# Reshaping a minibinder for a YhcH/YjgK/YiaL family protein

The target, a YhcH/YjgK/YiaL family protein from Spirochaetia: MLFDVLDTMEWYIPLYPLMRQVIGIMDRSLPHDDEPGQYLVDGIKYEVLSYANGKDAEIQQAREDQMHIVLEGEELISLQEDKDPSVVLIATEGRFVIFKAGEYYKSSLQVGSSNVVKKVVFTLTQPQS

The starting binder, 68 residues long: NRLHRPLAIVPVTDNPAVYRPLLAVIEDYIRKVRAAGDSENARKLVARLEDAYDELLEDYERVVAANQ

Predicted structure:
């Protein structure tokens, strides 16, 4: 898991070549204007999600290396090790989280009184870069 | 002390066993970035990951010492 600021996305191109496409899509504000759903743009897959945060959430597993960016609101994210939290962070606008394939996490967790989030999830391990 | 560090991994447990997998993941990222080449972006990212590793290692050592 990586947690960093959007201003550093270019630094991640050597690790994730598809970051070039993420930057291009974000610069056009496509996910901000998109309705919730699944998209394939410039050869990269992304999903736009909008939901209410809760006091608990189901454990999820990253199937592929994937990048989460909060577009509106905030959520608490918890990296899970053997059903227990190992890392807890607040995902807000201007930051990203990258989960490595196989990592377990919870998202959609409530932060204070803010209970609604819109986010985008990019799949970073596309065939043919 | 509220730090707005760009790359932050903050464990929520006093269990030292949680730190070893986190350290290993950062080492793997560093290896992958170095294998991709020696660009300016790669050097910046390696430096950032090394700082995150060192901070996490300091926390790990503190937790191990506290369990004496």
């Amino acid at each position: 898991m990586l947690f960093d600021v959007l201003d550093t996305m270019e630094w991640y191109i050597p690790l994730y070549p598809l970051m070039r496409q993420v930057i291009g899509i974000m610069d056009r504000s496509l996910p901000h204007d998109d309705e919730p759903g699944q998209y394939l743009v410039d050869g990269i897959k992304y999903e736009v999600l909008s939901y209410a945060n809760g006091k608990d959430a189901e454990i999820q597993q990253a199937r592929e290396d994937q990048m989460h960016i909060v577009l509106e609101g905030e959520e608490l994210i918890s990296l899970q090790e053997d059903k227990d939290p190992s890392v807890v962070l607040i995902a807000t606008e201007g930051r990203f989280v990258i989960f490595k394939a196989g990592e377990y996490y919870k998202s959609s967790l409530q932060v204070g009184s803010s209970n609604v989030v819109k986010k985008v999830v990019f799949t970073l391990t596309q065939p043919q870069s | 002390n509220r730090l707005h560090r760009p790359l932050a991994i903050v464990p929520v447990t006093d269990n030292p066993a949680v730190y070893r997998p986190l350290l290993a993941v950062i080492e793997d990222y560093i290896r992958k970035v170095r294998a991709a080449g020696d660009s300016e972006n790669a050097r910046k990212l390696v430096a950032r990951l090394e700082d995150a590793y060192d901070e996490l290692l300091e926390d790990y050592e503190r937790v191990v010492a506290a369990n004496q």

The site on the target includes a helical patch around Trp11, Pro14 and Leu15, a strand running from Pro85 to Leu89, and nearby charged residues. The binder meets it with a long loop and two helices, and starts as the working design against which mutants are compared. All structures and binding effects here are computed, not observed.

## Mutant 1

Binder Val33, in the first helix, rests against target Leu15. How is predicted binding affected by alanine in its place?

It isn't, really. Alanine only grazes Leu15, so this hydrophobic contact appears dispensable. The working design keeps valine.

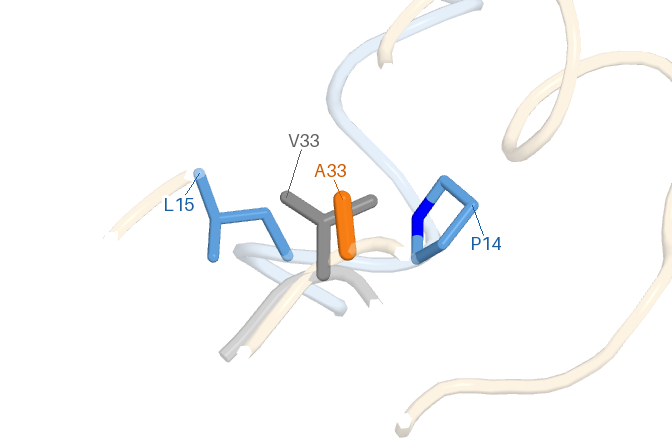
Alanine in place of Val33 near target Pro14 and Leu15, with the old side chain gray, the new one orange and target residues blue. Each close-up shows one of several predicted models, with close polar atoms joined by dashes; the text counts only contacts that most of the models share.

## Mutant 2

Binder Pro21 skims target Glu81, while binder Asn41 lies against target Glu10, Trp11 and Pro14 and hydrogen-bonds to Glu10's backbone. Is a colleague right to expect weaker binding with serine in place of Pro21 and aspartate in place of Asn41?

Yes, predicted binding is far weaker. Serine hydrogen-bonds to Glu81, but aspartate retains only Trp11. Swapping an amide donor for a negative charge near Glu10 may be the cause, though neither replacement is tested alone.

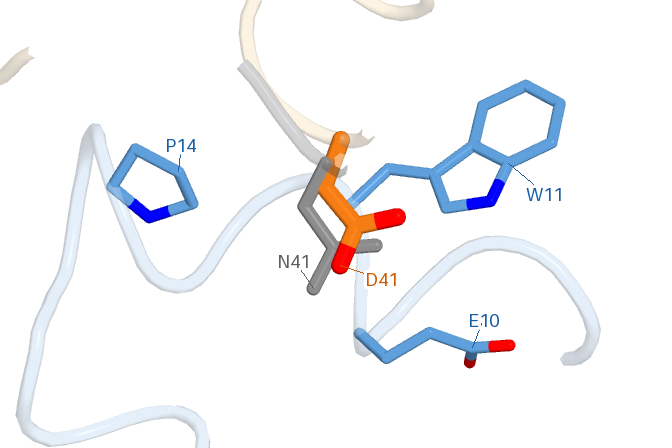
Aspartate in place of Asn41, with target Glu10, Trp11 and Pro14.

## Mutant 3

Binder His4 has no lasting contact, while binder Arg48 forms a salt bridge with target Asp4 and leans on target Trp11. How do asparagine in place of His4 and alanine in place of Arg48 alter recognition?

Modelled recognition is essentially unchanged. Asparagine stays unengaged and alanine just brushes Trp11, so the salt bridge seems expendable. Neither replacement is kept.

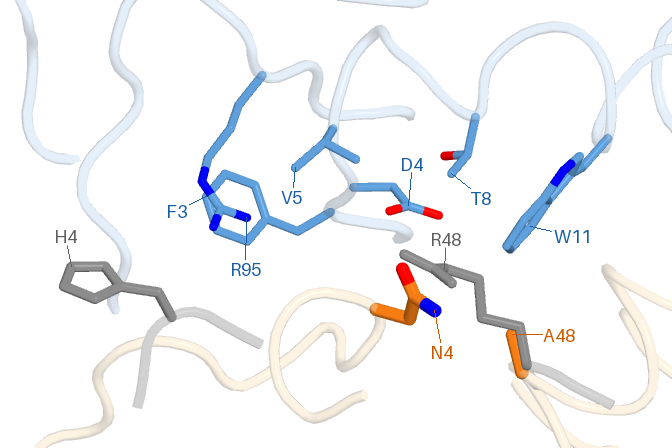
Asparagine in place of His4 and alanine in place of Arg48, with target residues including Asp4, Trp11 and Arg95.

## Mutant 4

Binder Tyr29 nestles against target Leu2, Leu15 and Lys100 and hydrogen-bonds to the backbone of target Met1. What happens with valine in its place, plus leucine in place of Arg48, the partner of target Asp4?

Predicted binding falls sharply, and the binder has no reliable placement. Since Arg48 can be trimmed, suspicion falls on valine, which lacks tyrosine's reach and hydroxyl.

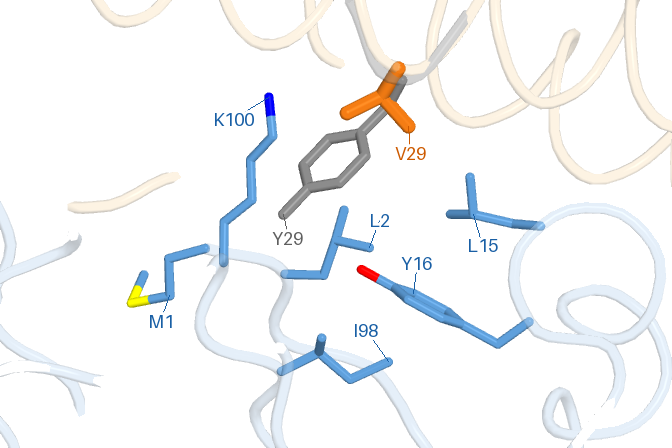
Valine in place of Tyr29, overlaid on the earlier pose, near target Met1, Leu2, Leu15 and Lys100.

## Mutant 5

Binder Leu45, in the second helix, sits among target Trp11, Tyr12 and Leu15. Would binding weaken with phenylalanine in its place and lysine in place of Arg48, beside target Asp4?

Yes, greatly, in a prediction that settles on no trustworthy arrangement. Lysine preserves the charge, so the likelier problem is a rigid ring that fits leucine's space poorly.

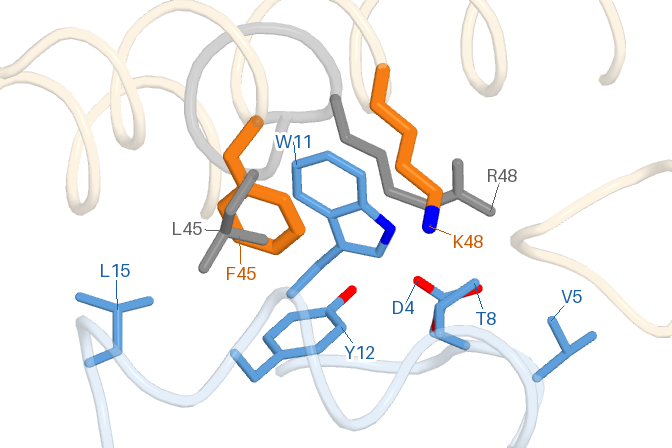
Phenylalanine in place of Leu45 and lysine in place of Arg48, with target Asp4, Trp11, Tyr12 and Leu15.

## Mutant 6

Binder Val25 lightly touches target Met1, to which binder Tyr29 hydrogen-bonds. How does recognition change with alanine in place of Val25 and leucine in place of Tyr29?

Computed recognition worsens. Leucine still meets target Leu2 and Leu15 but loses the hydrogen bond and target Lys100, and alanine makes no stable contact. Binder Lys32 and Leu45 also let go of Leu15. A hydrophobic side chain may do only part of tyrosine's job, although alanine could share the blame.

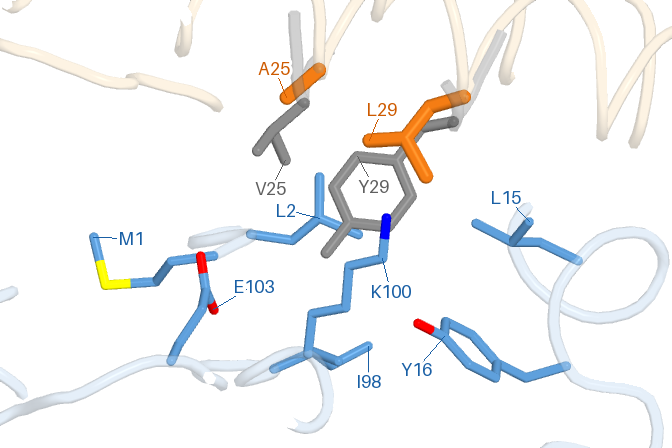
Alanine in place of Val25 and leucine in place of Tyr29, with target Met1, Leu2, Leu15 and Lys100.

## Mutant 7

How is binding affected by leucine in place of binder Val33, the neighbour of target Leu15?

Hardly at all, by prediction. Leucine adds contact with target Pro14, while binder Leu45 loses Leu15, perhaps an even trade. Smaller and larger side chains are both tolerated, and valine stays.

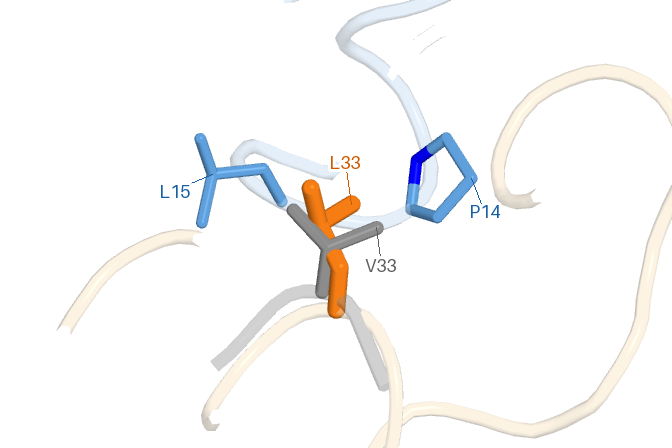
Leucine in place of Val33, with target Pro14 and Leu15.

## Mutant 8

Binder Leu22 covers target Val87, and binder Ala42 abuts target Pro14. Is it true that lysine in place of Leu22 and methionine in place of Ala42 make a poorer binder?

Yes, a much poorer one is predicted, with no credible docking. Lysine may bury a charge against a hydrophobic surface, or methionine may crowd Pro14. This pairing cannot separate the two.

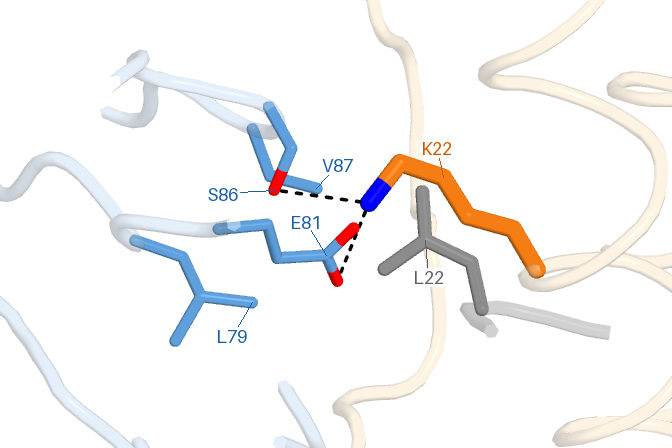
Lysine in place of Leu22, with target Leu79, Glu81, Ser86 and Val87.

## Mutant 9

Binder Tyr29 spans target Met1, Leu2, Leu15 and Lys100, and binder Arg48 meets target Asp4 and Trp11. How do tryptophan in place of Tyr29 and isoleucine in place of Arg48 alter recognition?

Predicted recognition is far worse, and the binder's position becomes uncertain. Smaller and larger substitutes for Tyr29 have all fared poorly, suggesting that its shape and hydroxyl matter, though each came with another replacement.

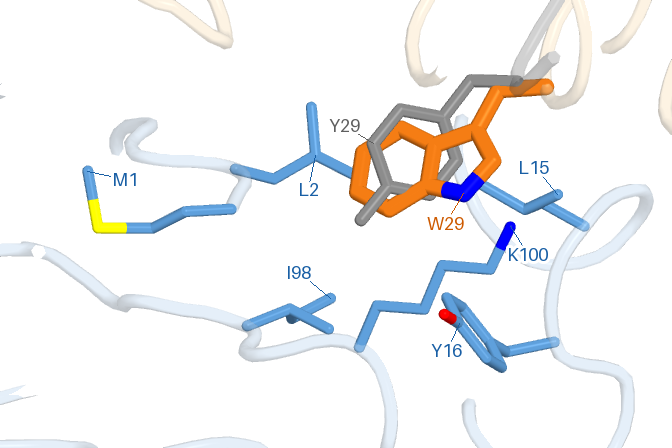
Tryptophan in place of Tyr29, with target Met1, Leu2, Leu15 and Lys100.

## Mutant 10

Binder Pro11, in the loop, grazes target Ser86 and Val87. What does arginine in its place do to binding?

Little, in the model. Unlike proline, arginine has a backbone NH, and its backbone hydrogen-bonds with that of target Val88. However, binder Val12 loses its backbone bond to Ser86 and its hold on target Pro85 and Val88. Gains and losses seem to cancel, and proline stays.

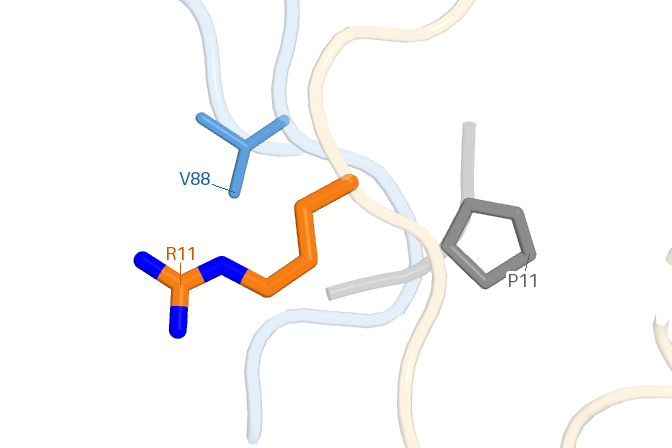
Arginine in place of Pro11 beside target Val88, with the old binder overlaid on the new pose.

## Mutant 11

Binder Pro21, in the first helix, only just reaches target Glu81. Is a colleague right to think that arginine in its place weakens binding?

No, the mutant is predicted to bind more strongly, and it becomes the working design. Arginine forms salt bridges with target Glu81 and Asp82, and binder Ile9 gains contact with target Phe3. A long, positive side chain plausibly suits this acidic pair, engaging both where the serine of mutant 2 bonded only to Glu81.

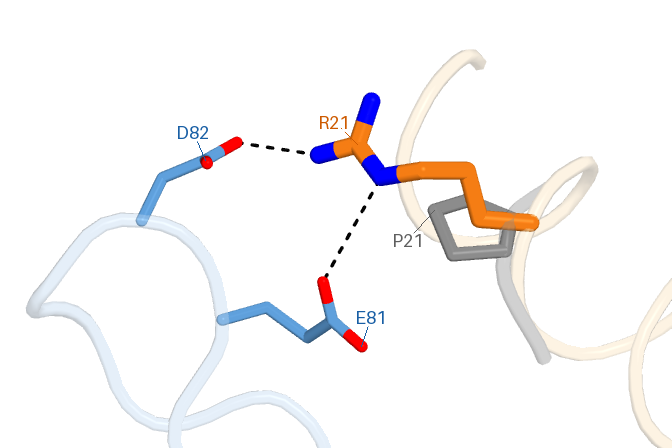
Arginine in place of Pro21, with target Glu81 and Asp82.

## Mutant 12

In the working design, binder His4 brushes target Arg95. How does asparagine in its place, this time alone, alter recognition?

Computed recognition stays about level. Asparagine touches Arg95 just as lightly, and binder Ile9 slips off target Phe3. Position 4 looks peripheral, and histidine remains.

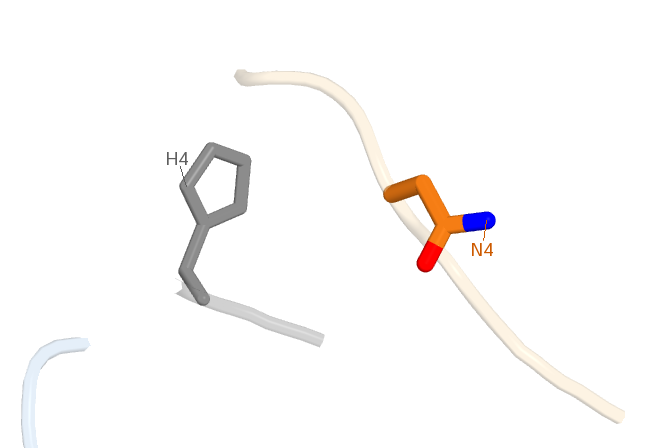
Asparagine in place of His4, with the old binder overlaid on the new pose and no target residue near enough to draw.

## Mutant 13

Binder Val10 pairs its backbone with that of target Val88, and binder Ala36 lies against target Pro14. How is binding affected by tyrosine in place of Val10 and leucine in place of Ala36?

Very negatively, the prediction says, and no dependable complex emerges. Both replacements add bulk close to the target, so either might obstruct the fit.

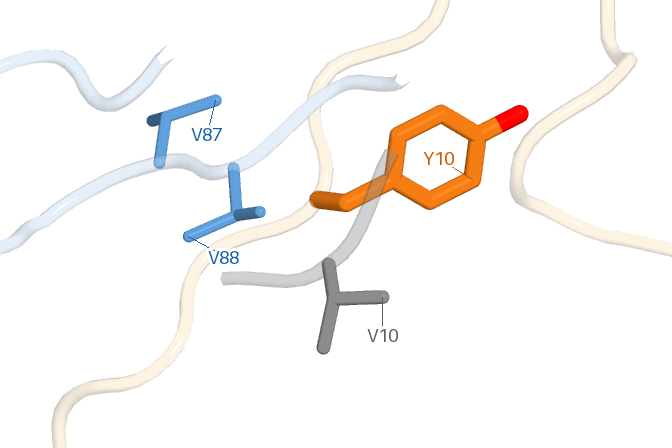
Tyrosine in place of Val10, with target Val87 and Val88.

## Mutant 14

Binder Leu45 contacts target Trp11, Tyr12 and Leu15. Should weaker binding be expected with glutamine in its place?

Yes, far weaker binding is predicted, without a convincing binding mode. This lone replacement isolates the position. Glutamine is similar in size but polar, and its amide probably finds poor partners in this hydrophobic patch. Together with mutant 5, this suggests that both shape and hydrophobicity count.

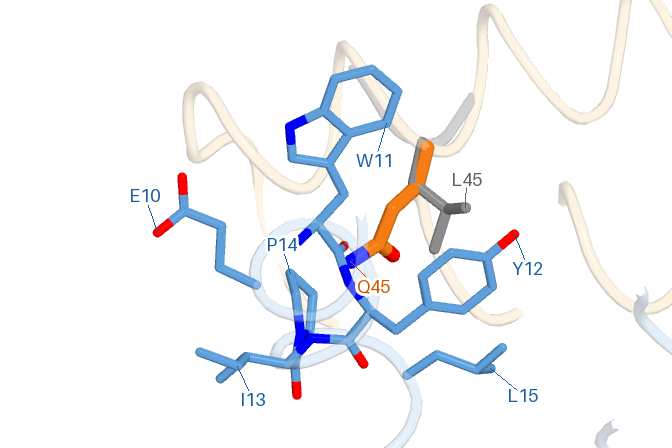
Glutamine in place of Leu45, overlaid on the earlier pose, near target Trp11, Tyr12 and Leu15.

## Mutant 15

Binder Arg5 has no persistent target contact in the working design. How does lysine in its place alter recognition?

Modelled recognition is much the same. Lysine skims target Arg95, and binder Ile9 loses target Phe3. A like-for-like charge at the interface's edge apparently matters little, and arginine stays.

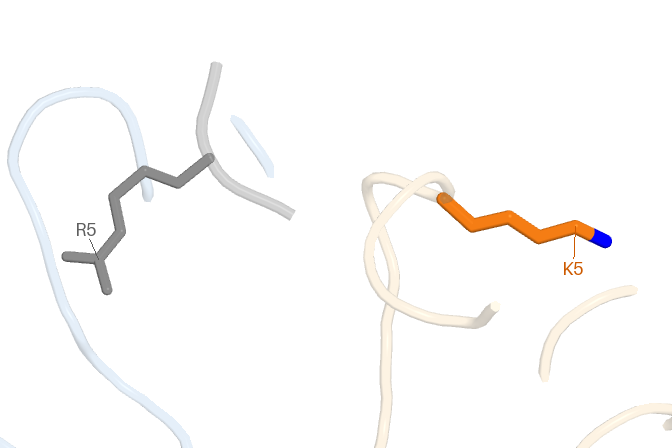
Lysine in place of Arg5, with the old binder overlaid on the new pose and no target residue within drawing range.

## Mutant 16

Binder Ala8, in the loop, lightly touches target Val88 and Leu89, while binder Ala52, in the second helix, has no regular target contact. How is binding affected by glycine in place of Ala8 and leucine in place of Ala52?

Positively, by prediction, and both enter the working design. Glycine grazes target Phe3 and Arg95 as well as Val88 and Leu89. Binder Leu7 gains a backbone hydrogen bond to Arg95, and binder Val10 settles against Val88. Glycine's flexibility may let the loop seat better, while leucine, still unengaged with the target, could support the binder's own fold. Neither can be credited alone.

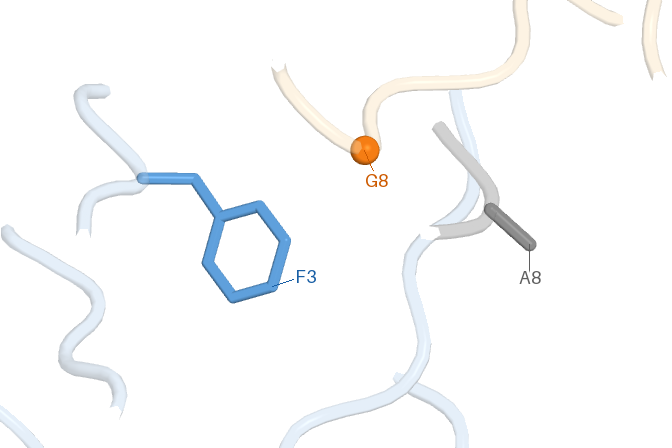
Glycine in place of Ala8 near target Phe3, with the old binder overlaid on the new pose.

## What this target wants

The best design overall carries Gly8, Arg21 and Leu52, has a confidently modelled interface, and is predicted to bind far better than the starting binder.

Its sequence: NRLHRPLGIVPVTDNPAVYRRLLAVIEDYIRKVRAAGDSENARKLVARLEDLYDELLEDYERVVAANQ

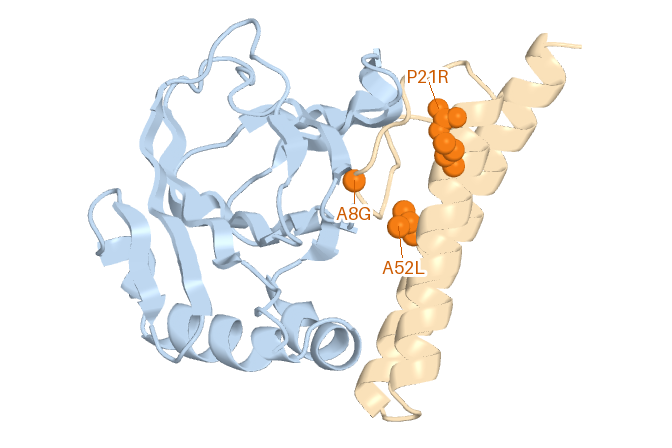
The final complex, with the target pale blue, the binder pale orange and side chains that differ from the start as orange spheres.

The predictions favor leucine at binder position 45, against target Trp11, Tyr12 and Leu15, and arginine at 21, facing target Glu81 and Asp82. These have the most direct support. Paired replacements also point to tyrosine at 29, for its packing and its hydrogen bond to target Met1, and more tentatively to asparagine at 41.

The modelled loop pairs its backbone with target Ser86 and Val88 through binder Val12 and Val10, and glycine at 8 with leucine at 52 is favored as a pair. Binder positions 4, 5, 11 and 33 tolerate the replacements tried, and 48 accepts alanine.

The predictions argue against a polar or aromatic residue at binder position 45 and against giving up Tyr29. Less certainly, they discourage a negative charge at 41, a positive charge at 22, and extra bulk at 10, 36 or 42.